Client: Which surface of the target does this minibinder cover?

Consultant: On this bacterial BFN domain-containing protein, it covers a partly hydrophobic patch of strands, the neighbouring loops and an acidic stretch. All structures and binding effects here are computed, not measured.

Client: The target is: MDYIQVDIIGLSTSPSSGGAYALVLGETHGNRRLPIIIGAFEAQAIALELEKIQPPRPMTHDLLSNLFEALGAEVTDIVIDDLREGTFFAKVRYVYDDEEAQLDSRPSDAVALAVRTDAPIFVAASVLEEAGIPADDEDIDAPEADDAPQRVVTSGGGGGSRLERMEGQLQKAIEEEDYEMAAKLRDEIERMKSEN

The starting binder is: GYHFSDEELDSYTRAFHIIFNNVLGYDFDDLMENASVDEVVDIAFDFLEKILGFSNPPTLDYYRDLMRQLYYYYRRMRHQ

Predicted starting complex, target first:
């Protein structure tokens, strides 16, 4: 099976449902992009690590990465190796006790682990042929078109900086009378404040 | 403008079927059967620009021609 290395191009808000995101992967040495729908919590985990934002306490994907390190297991890469009926399947490949092994995973969780362990990301050539969308190379600087996830990712700093940005987004949602978004942001802010 | 073979249109139909259903949350078959070509093109353009980040005018012209041809190709094949 031929595997093609990809990079994370960015995260975009999916218009289909509140709180869902599209993870956009792009060929490292080619022009195809692959969008994968992921959940908001997994998108947050990816965004935090891409921006080098360290929460005050380890979150789920930090704990997962720490568990590999604590056991002396090395994540070698992740592969997105199958697409069946619109669902993408992934594997986390690793070495433990000098033996190669793999775990079944959602792409969102595998990518969140890959960014924390600096593991390369691969996609099966068949998956890219089925769902990849070619781009002209001149468009490579436009993949961060979704303002919300990229703005969160680029804000930098610790959890306090992120909290301040979310509070600003809440105020903006109220001013724009987007009360569904305002309620979601308020719930998220309250949850973050209470997780000590 | 750009012209696409039936083989190319089949391949892109499979890709956009997945994208519309699983990324954008549309029922692709319902949309292609019941919406106007301009509505389908507008939805695809929002995806290409806002999610994939495409901004190069020749690339956008390519996909405009593609989506229009794909729309009529899809409807032609459904009615055979």
């Amino acid at each position: 099976m031929d595997y093609i290395q990809v990079d994370i191009i960015g995260l975009s808000t999916s218009p289909s449902s509140g709180g869902a995101y599209a993870l956009v992967l792009g060929e490292t040495h080619g022009n195809r992009r692959l969008p994968i729908i992921i959940g908001a919590f997994e998108a947050q985990a990816i965004a935090l690590e891409l921006e080098k934002i360290q929460p005050p306490r380890p979150m789920t994907h930090d704990l997962l990465s720490n568990l590999f390190e604590a056991l002396g297991a090395e994540v070698t890469d992740i592969v997105i190796d199958d697409l069946r009926e619109g669902t993408f399947f992934a594997k986390v490949r690793y070495v433990y006790d000098d033996e190669e092994a793999q775990l079944d995973s959602r792409p969102s969780d595998a990518v969140a682990l890959a960014v924390r362990t600096d593991a390369p990301i691969f996609v099966a050539a068949s998956v890219l042929e089925e769902a990849g969308i070619p781009a002209d190379d001149e468009d490579i600087d436009a993949p961060e078109a979704d303002d919300a996830p990229q703005r969160v990712v680029t804000s930098g700093g610790g959890g306090g900086s992120r909290l301040e940005r979310m509070e600003g987004q809440l105020q903006k949602a109220i001013e724009e009378e987007d009360y569904e978004m305002a309620a979601k942001l308020r719930d998220e802010i309250e949850r973050m404040k209470s997780e000590n | 403008g750009y012209h696409f073979s039936d083989e190319e249109l089949d391949s892109y139909t499979r890709a956009f079927h997945i994208i519309f259903n699983n990324v954008l949350g549309y029922d692709f078959d319902d949309l292609m059967e019941n919406a106007s070509v301009d509505e389908v093109v507008d939805i695809a353009f929002d995806f290409l620009e806002k999610i994939l980040g495409f901004s190069n005018p020749p690339t956008l012209d390519y996909y405009r021609d593609l989506m229009r041809q794909l729309y009529y190709y899809y409807r032609r094949m459904r009615h055979q």

Would I19H be expected to raise or lower binding? The binder's Ile19, in helix 1, rests against target Ile133.

Consultant: Raise it greatly, most likely, making this the best design so far. His19 contacts target Pro35, Ala131 and Ile133 and hydrogen-bonds to the Ala131 backbone. Its ring probably suits a hydrophobic spot with a polar edge.

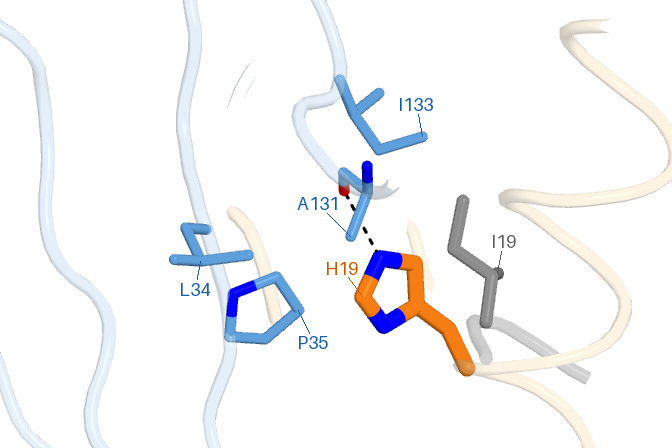
I19H, with the old side chain gray, the new one orange, and target Pro35, Ala131 and Ile133 blue. Throughout, dashed lines are the polar contacts of just the one model drawn; a bond that most other predictions lack is treated as absent in the text.

Client: What happens if I add S11K+K50N? Binder Ser11 in helix 1 grazes target Glu129, and binder Lys50 in helix 3 grazes target Ser12.

Consultant: Predicted binding increases, so both carry forward. Lys11 forms a salt bridge with target Glu129, while Asn50 remains peripheral. The charge pairing may explain the gain, but neither swap is assessed alone.

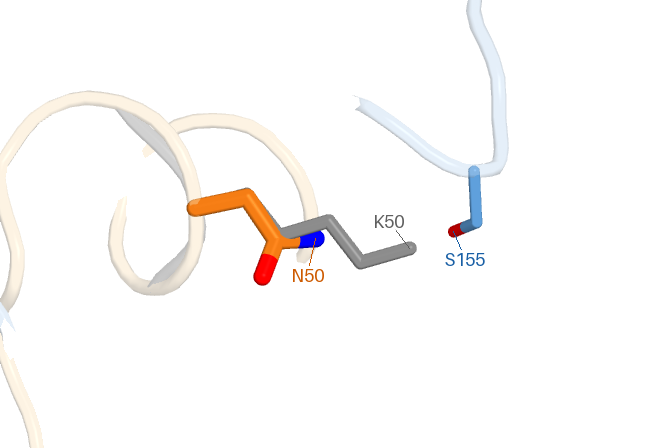
K50N near target Ser155, with the old binder overlaid on the new pose.

Client: Is H19N expected to keep, gain or lose binding? It replaces the histidine lying against target Pro35, Ala131 and Ile133.

Consultant: It likely keeps it, and His19 stays. Asparagine retains the hydrogen bond and the contact with target Pro35, though the pose shifts and it loses Ile133. A compact hydrogen-bonding group seems sufficient.

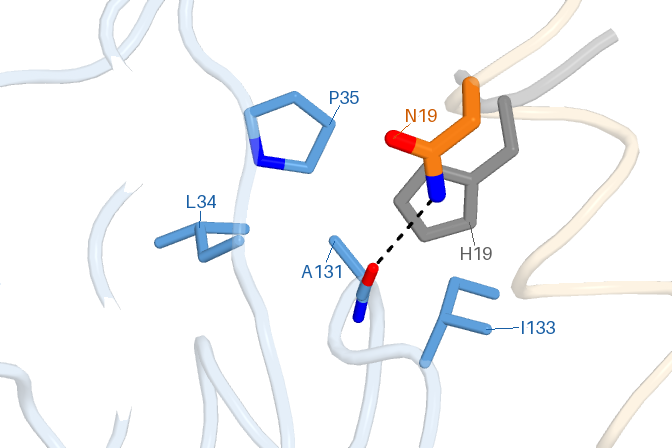
H19N beside target Pro35, Ala131 and Ile133.

Client: Is I51Y predicted to raise or lower binding? Binder Ile51, in helix 3, touches target Ser12 and Pro15, and its backbone hydrogen-bonds to that serine.

Consultant: Lower it sharply, most likely. Tyrosine meets target Ala22 instead, and the binder shifts, losing contacts with target Ser14 and Pro15. The ring is probably too bulky.

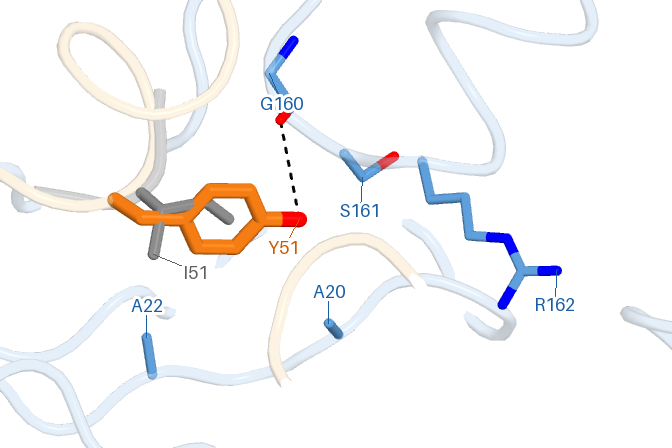
I51Y near target Ala20 and Ala22, with the old binder overlaid on the new pose.

Client: What if I introduce I51T at that same spot by target Ser12 and Pro15?

Consultant: Predicted binding stays about level, so Ile51 remains. Threonine gives up the packing but keeps the backbone bond to target Ser12, suggesting that backbone placement matters more here than hydrophobic contact.

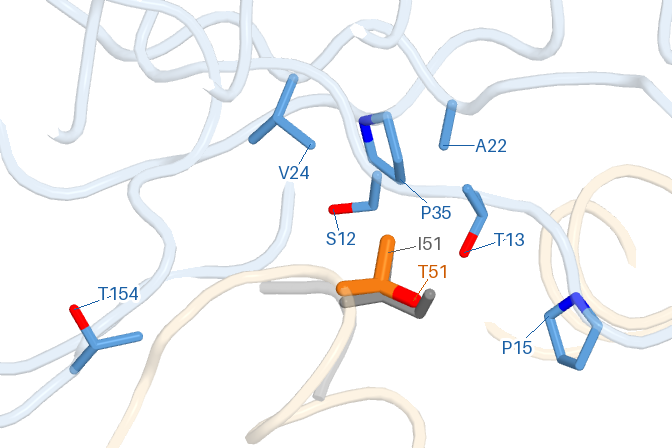
I51T beside target Ser12, Thr13 and Pro15.

Client: Is N56S expected to keep, gain or lose binding? The binder's loop residue Asn56 hydrogen-bonds to target Asp136 and Glu138 and, through its backbone, Asp139.

Consultant: It likely gains, and joins the best design so far. Serine keeps the backbone bond and trades the others for another to target Asp139. Binder Pro58 and Thr59 gain contacts nearby, so the shorter side chain may let this segment settle closer.

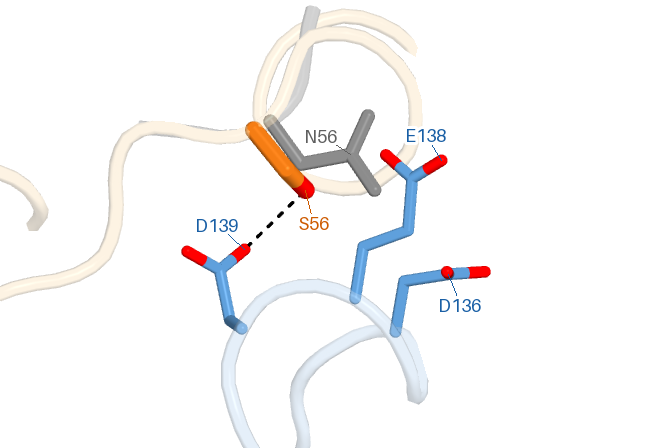
N56S beside target Asp136, Glu138 and Asp139.

Client: Would F54N be expected to strengthen or weaken that design's binding? Phe54, in the same binder loop, lies against target Arg33, Ile133, Ala135 and Asp139.

Consultant: Weaken it greatly, most likely. Asparagine holds only target Ala135, and despite a hydrogen bond there, the pose shifts and the loop loses its backbone bonds to target Asp139. The phenyl ring probably anchors this loop.

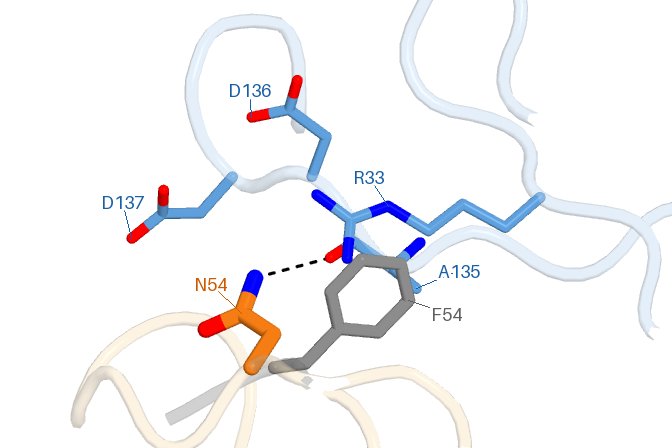
F54N near target Arg33 and Ala135, with the old binder overlaid on the new pose.

Client: What happens with V23L+T59H? Binder Val23, in helix 1, touches target Pro35 and makes backbone bonds to Ser14 and Ser16. Binder Thr59, in helix 4, touches target Ala135 and hydrogen-bonds to Asp139 and the Asp136 backbone.

Consultant: Modelled binding drops steeply. Leucine adds contacts with target Ala22 and Ile37, and histidine still bonds to target Asp139, but the pose shifts and binder Ser55 and Ser56 lose their bonds to that aspartate. Either larger side chain could be responsible.

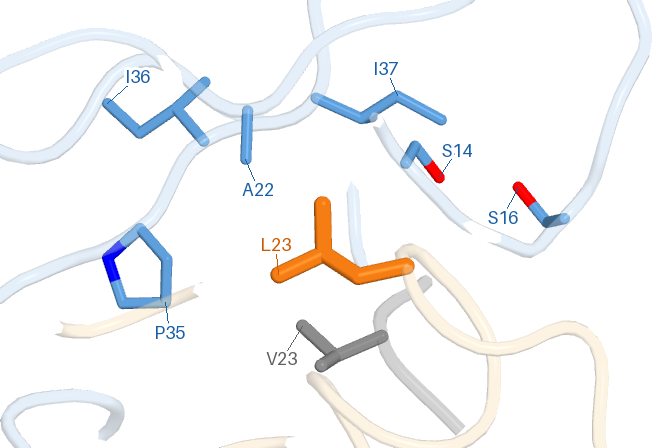
V23L beside target Ala22, Pro35 and Ile37.

Client: Is N50Y predicted to keep, gain or lose binding? Binder Asn50 only brushes target Ser12.

Consultant: It likely loses a great deal. Tyr50 gains a backbone bond to that serine, but the binder moves, and its Ile51 and Pro58 lose packing. Even this peripheral position may lack room for a ring.

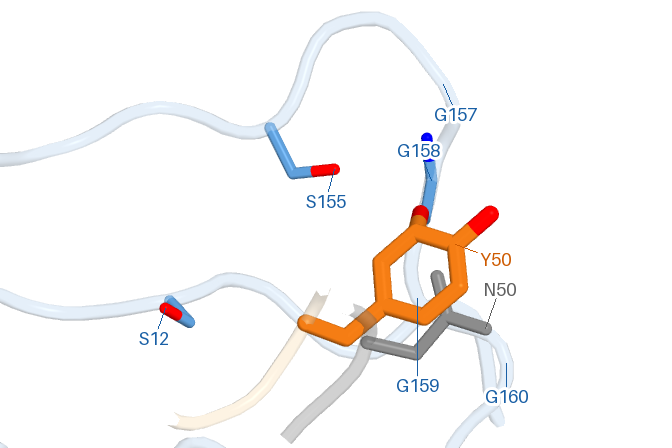
N50Y near target Ser12 and Ser155, with the old binder overlaid on the new pose.

Client: Would L52F be expected to raise or lower binding? Binder Leu52, in helix 3, sits against target Pro35 and Ile133, with a backbone bond to Arg33.

Consultant: Lower it substantially, most likely. Phenylalanine keeps those contacts and reaches target Val24, but the pose shifts and binder Leu24 and Pro58 lose contacts. The extra bulk seems to lever other parts away.

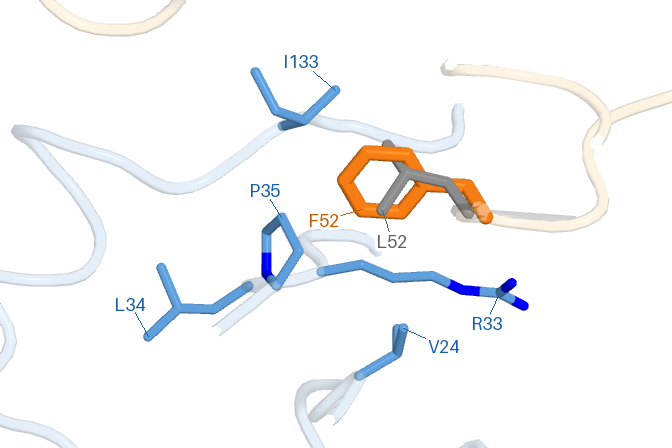
L52F among target Val24, Arg33, Pro35 and Ile133, with the old binder overlaid on the new pose.

Client: Suppose I introduce P58R. Binder Pro58, in helix 4, leans on target Asp136 and Glu138. What happens?

Consultant: Predicted binding hardly moves, so Pro58 stays. Arginine forms a salt bridge with target Asp136, but the Glu138 contact goes, as does a hydrogen bond from binder Ser56. Gains and losses may cancel.

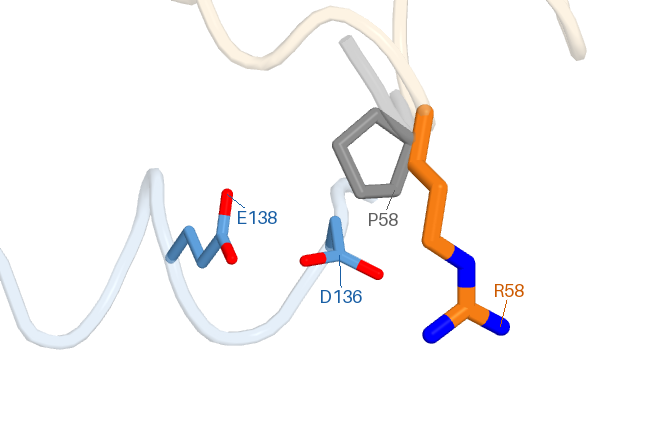
P58R beside target Asp136 and Glu138.

Client: Would N22S+S56Y be expected to keep, gain or lose binding? Binder Asn22, in helix 1, hydrogen-bonds to the target's Gly86 backbone, and binder Ser56 holds target Glu138 and Asp139.

Consultant: A large loss is likely. Ser22 merely skims target Ile37, and Tyr56 finds no lasting partner. Losing hydrogen bonds at both sites plausibly hurts, though each swap's share is unknown.

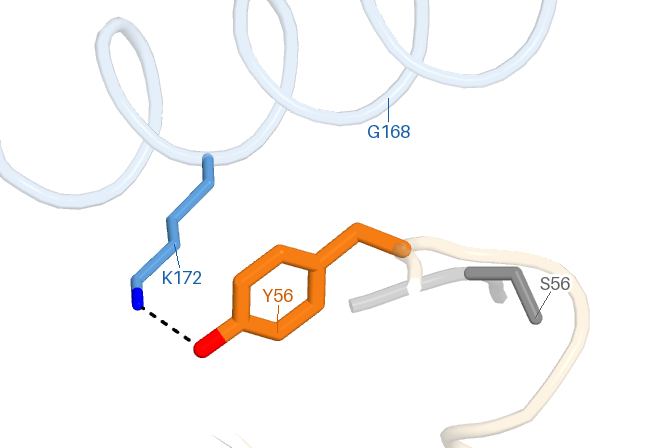
S56Y near target Gly168 and Lys172, with the old binder overlaid on the new pose.

Client: Is L48W+T59H predicted to raise or lower binding? Binder Leu48, in helix 3, scarcely reaches target Ile133, while binder Thr59 engages target Ala135, Asp136 and Asp139.

Consultant: Lower it sharply, most likely. Tryptophan makes no stable target contact, histidine touches only target Asp136, and the shifted binder loses its loop bonds to Asp139. Both variants containing T59H lose those bonds, which casts suspicion on it without isolating it.

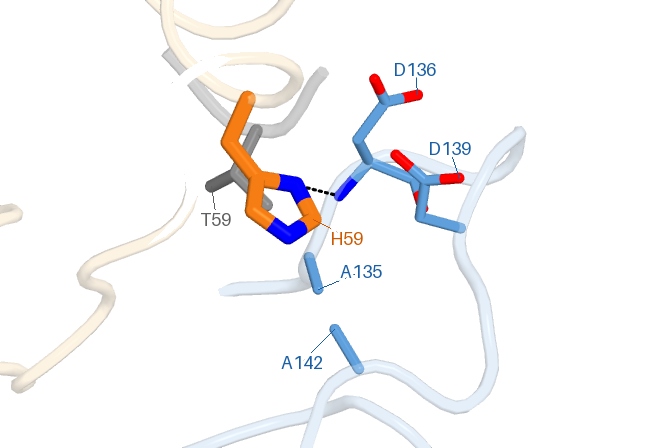
T59H near target Ala135, Asp136 and Asp139, with the old binder overlaid on the new pose.

Client: What happens with H19Y? Binder His19 still contacts target Pro35 and Ile133 and bonds to the Ala131 backbone.

Consultant: Computed binding falls a long way. Tyrosine makes the same contacts, so they don't explain the drop. Binder Val23 and Leu24 lose packing, hinting that the longer side chain disturbs how helix 1 sits.

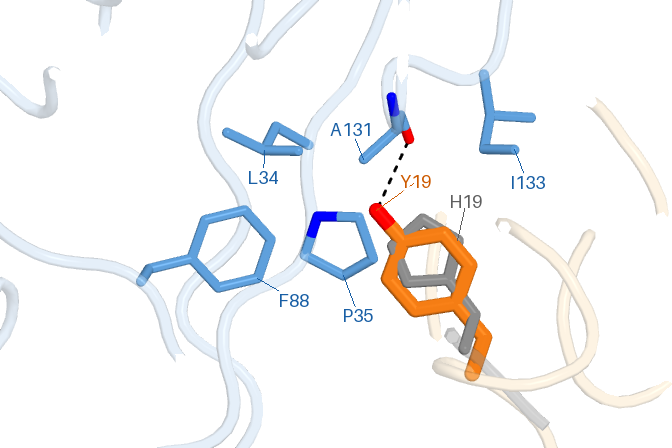
H19Y among target Pro35, Phe88, Ala131 and Ile133.

Client: Is H19F+F47W expected to keep, gain or lose binding? It replaces that same histidine and binder Phe47, which touches target Pro35 from helix 3.

Consultant: It likely loses heavily. The binder cannot be placed reliably, so there are no contacts to interpret. Phenylalanine lacks histidine's hydrogen-bonding groups and tryptophan adds bulk, but either explanation is conjecture.

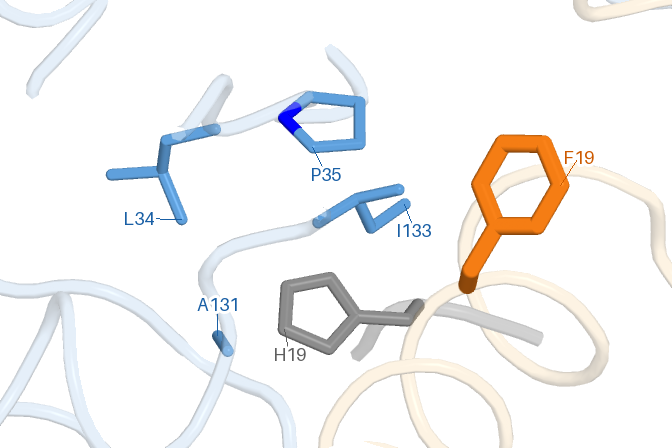
H19F with target Pro35, Ala131 and Ile133.

Client: Which design comes out best overall?

Consultant: The one carrying S11K+I19H+K50N+N56S, which has a confidently modelled interface and is predicted to bind far better than the start: GYHFSDEELDKYTRAFHIHFNNVLGYDFDDLMENASVDEVVDIAFDFLENILGFSSPPTLDYYRDLMRQLYYYYRRMRHQ

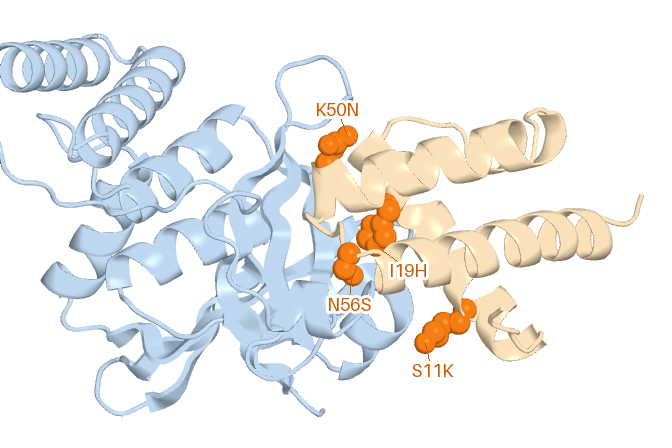
The final complex, with the target pale blue, the binder pale orange and side chains differing from the start as orange spheres.

Client: So what does this target want from a binder?

Consultant: The predictions favor a snug fit around target Pro35 and Ile133. On the binder, that means a compact hydrogen-bond donor at 19, histidine or asparagine, with leucine at 52 and phenylalanine at 54. Along the target's acidic stretch they favor small hydroxyl side chains: serine at binder position 56 and, less certainly, threonine at 59. Binder Lys11 may help by pairing with target Glu129.

Binder position 51 tolerates threonine, and 58 tolerates arginine. The predictions argue against removing the ring at 54, or introducing tyrosine at 19, 50 or 51 or phenylalanine at 52. Added bulk can win a local contact while costing others across the interface.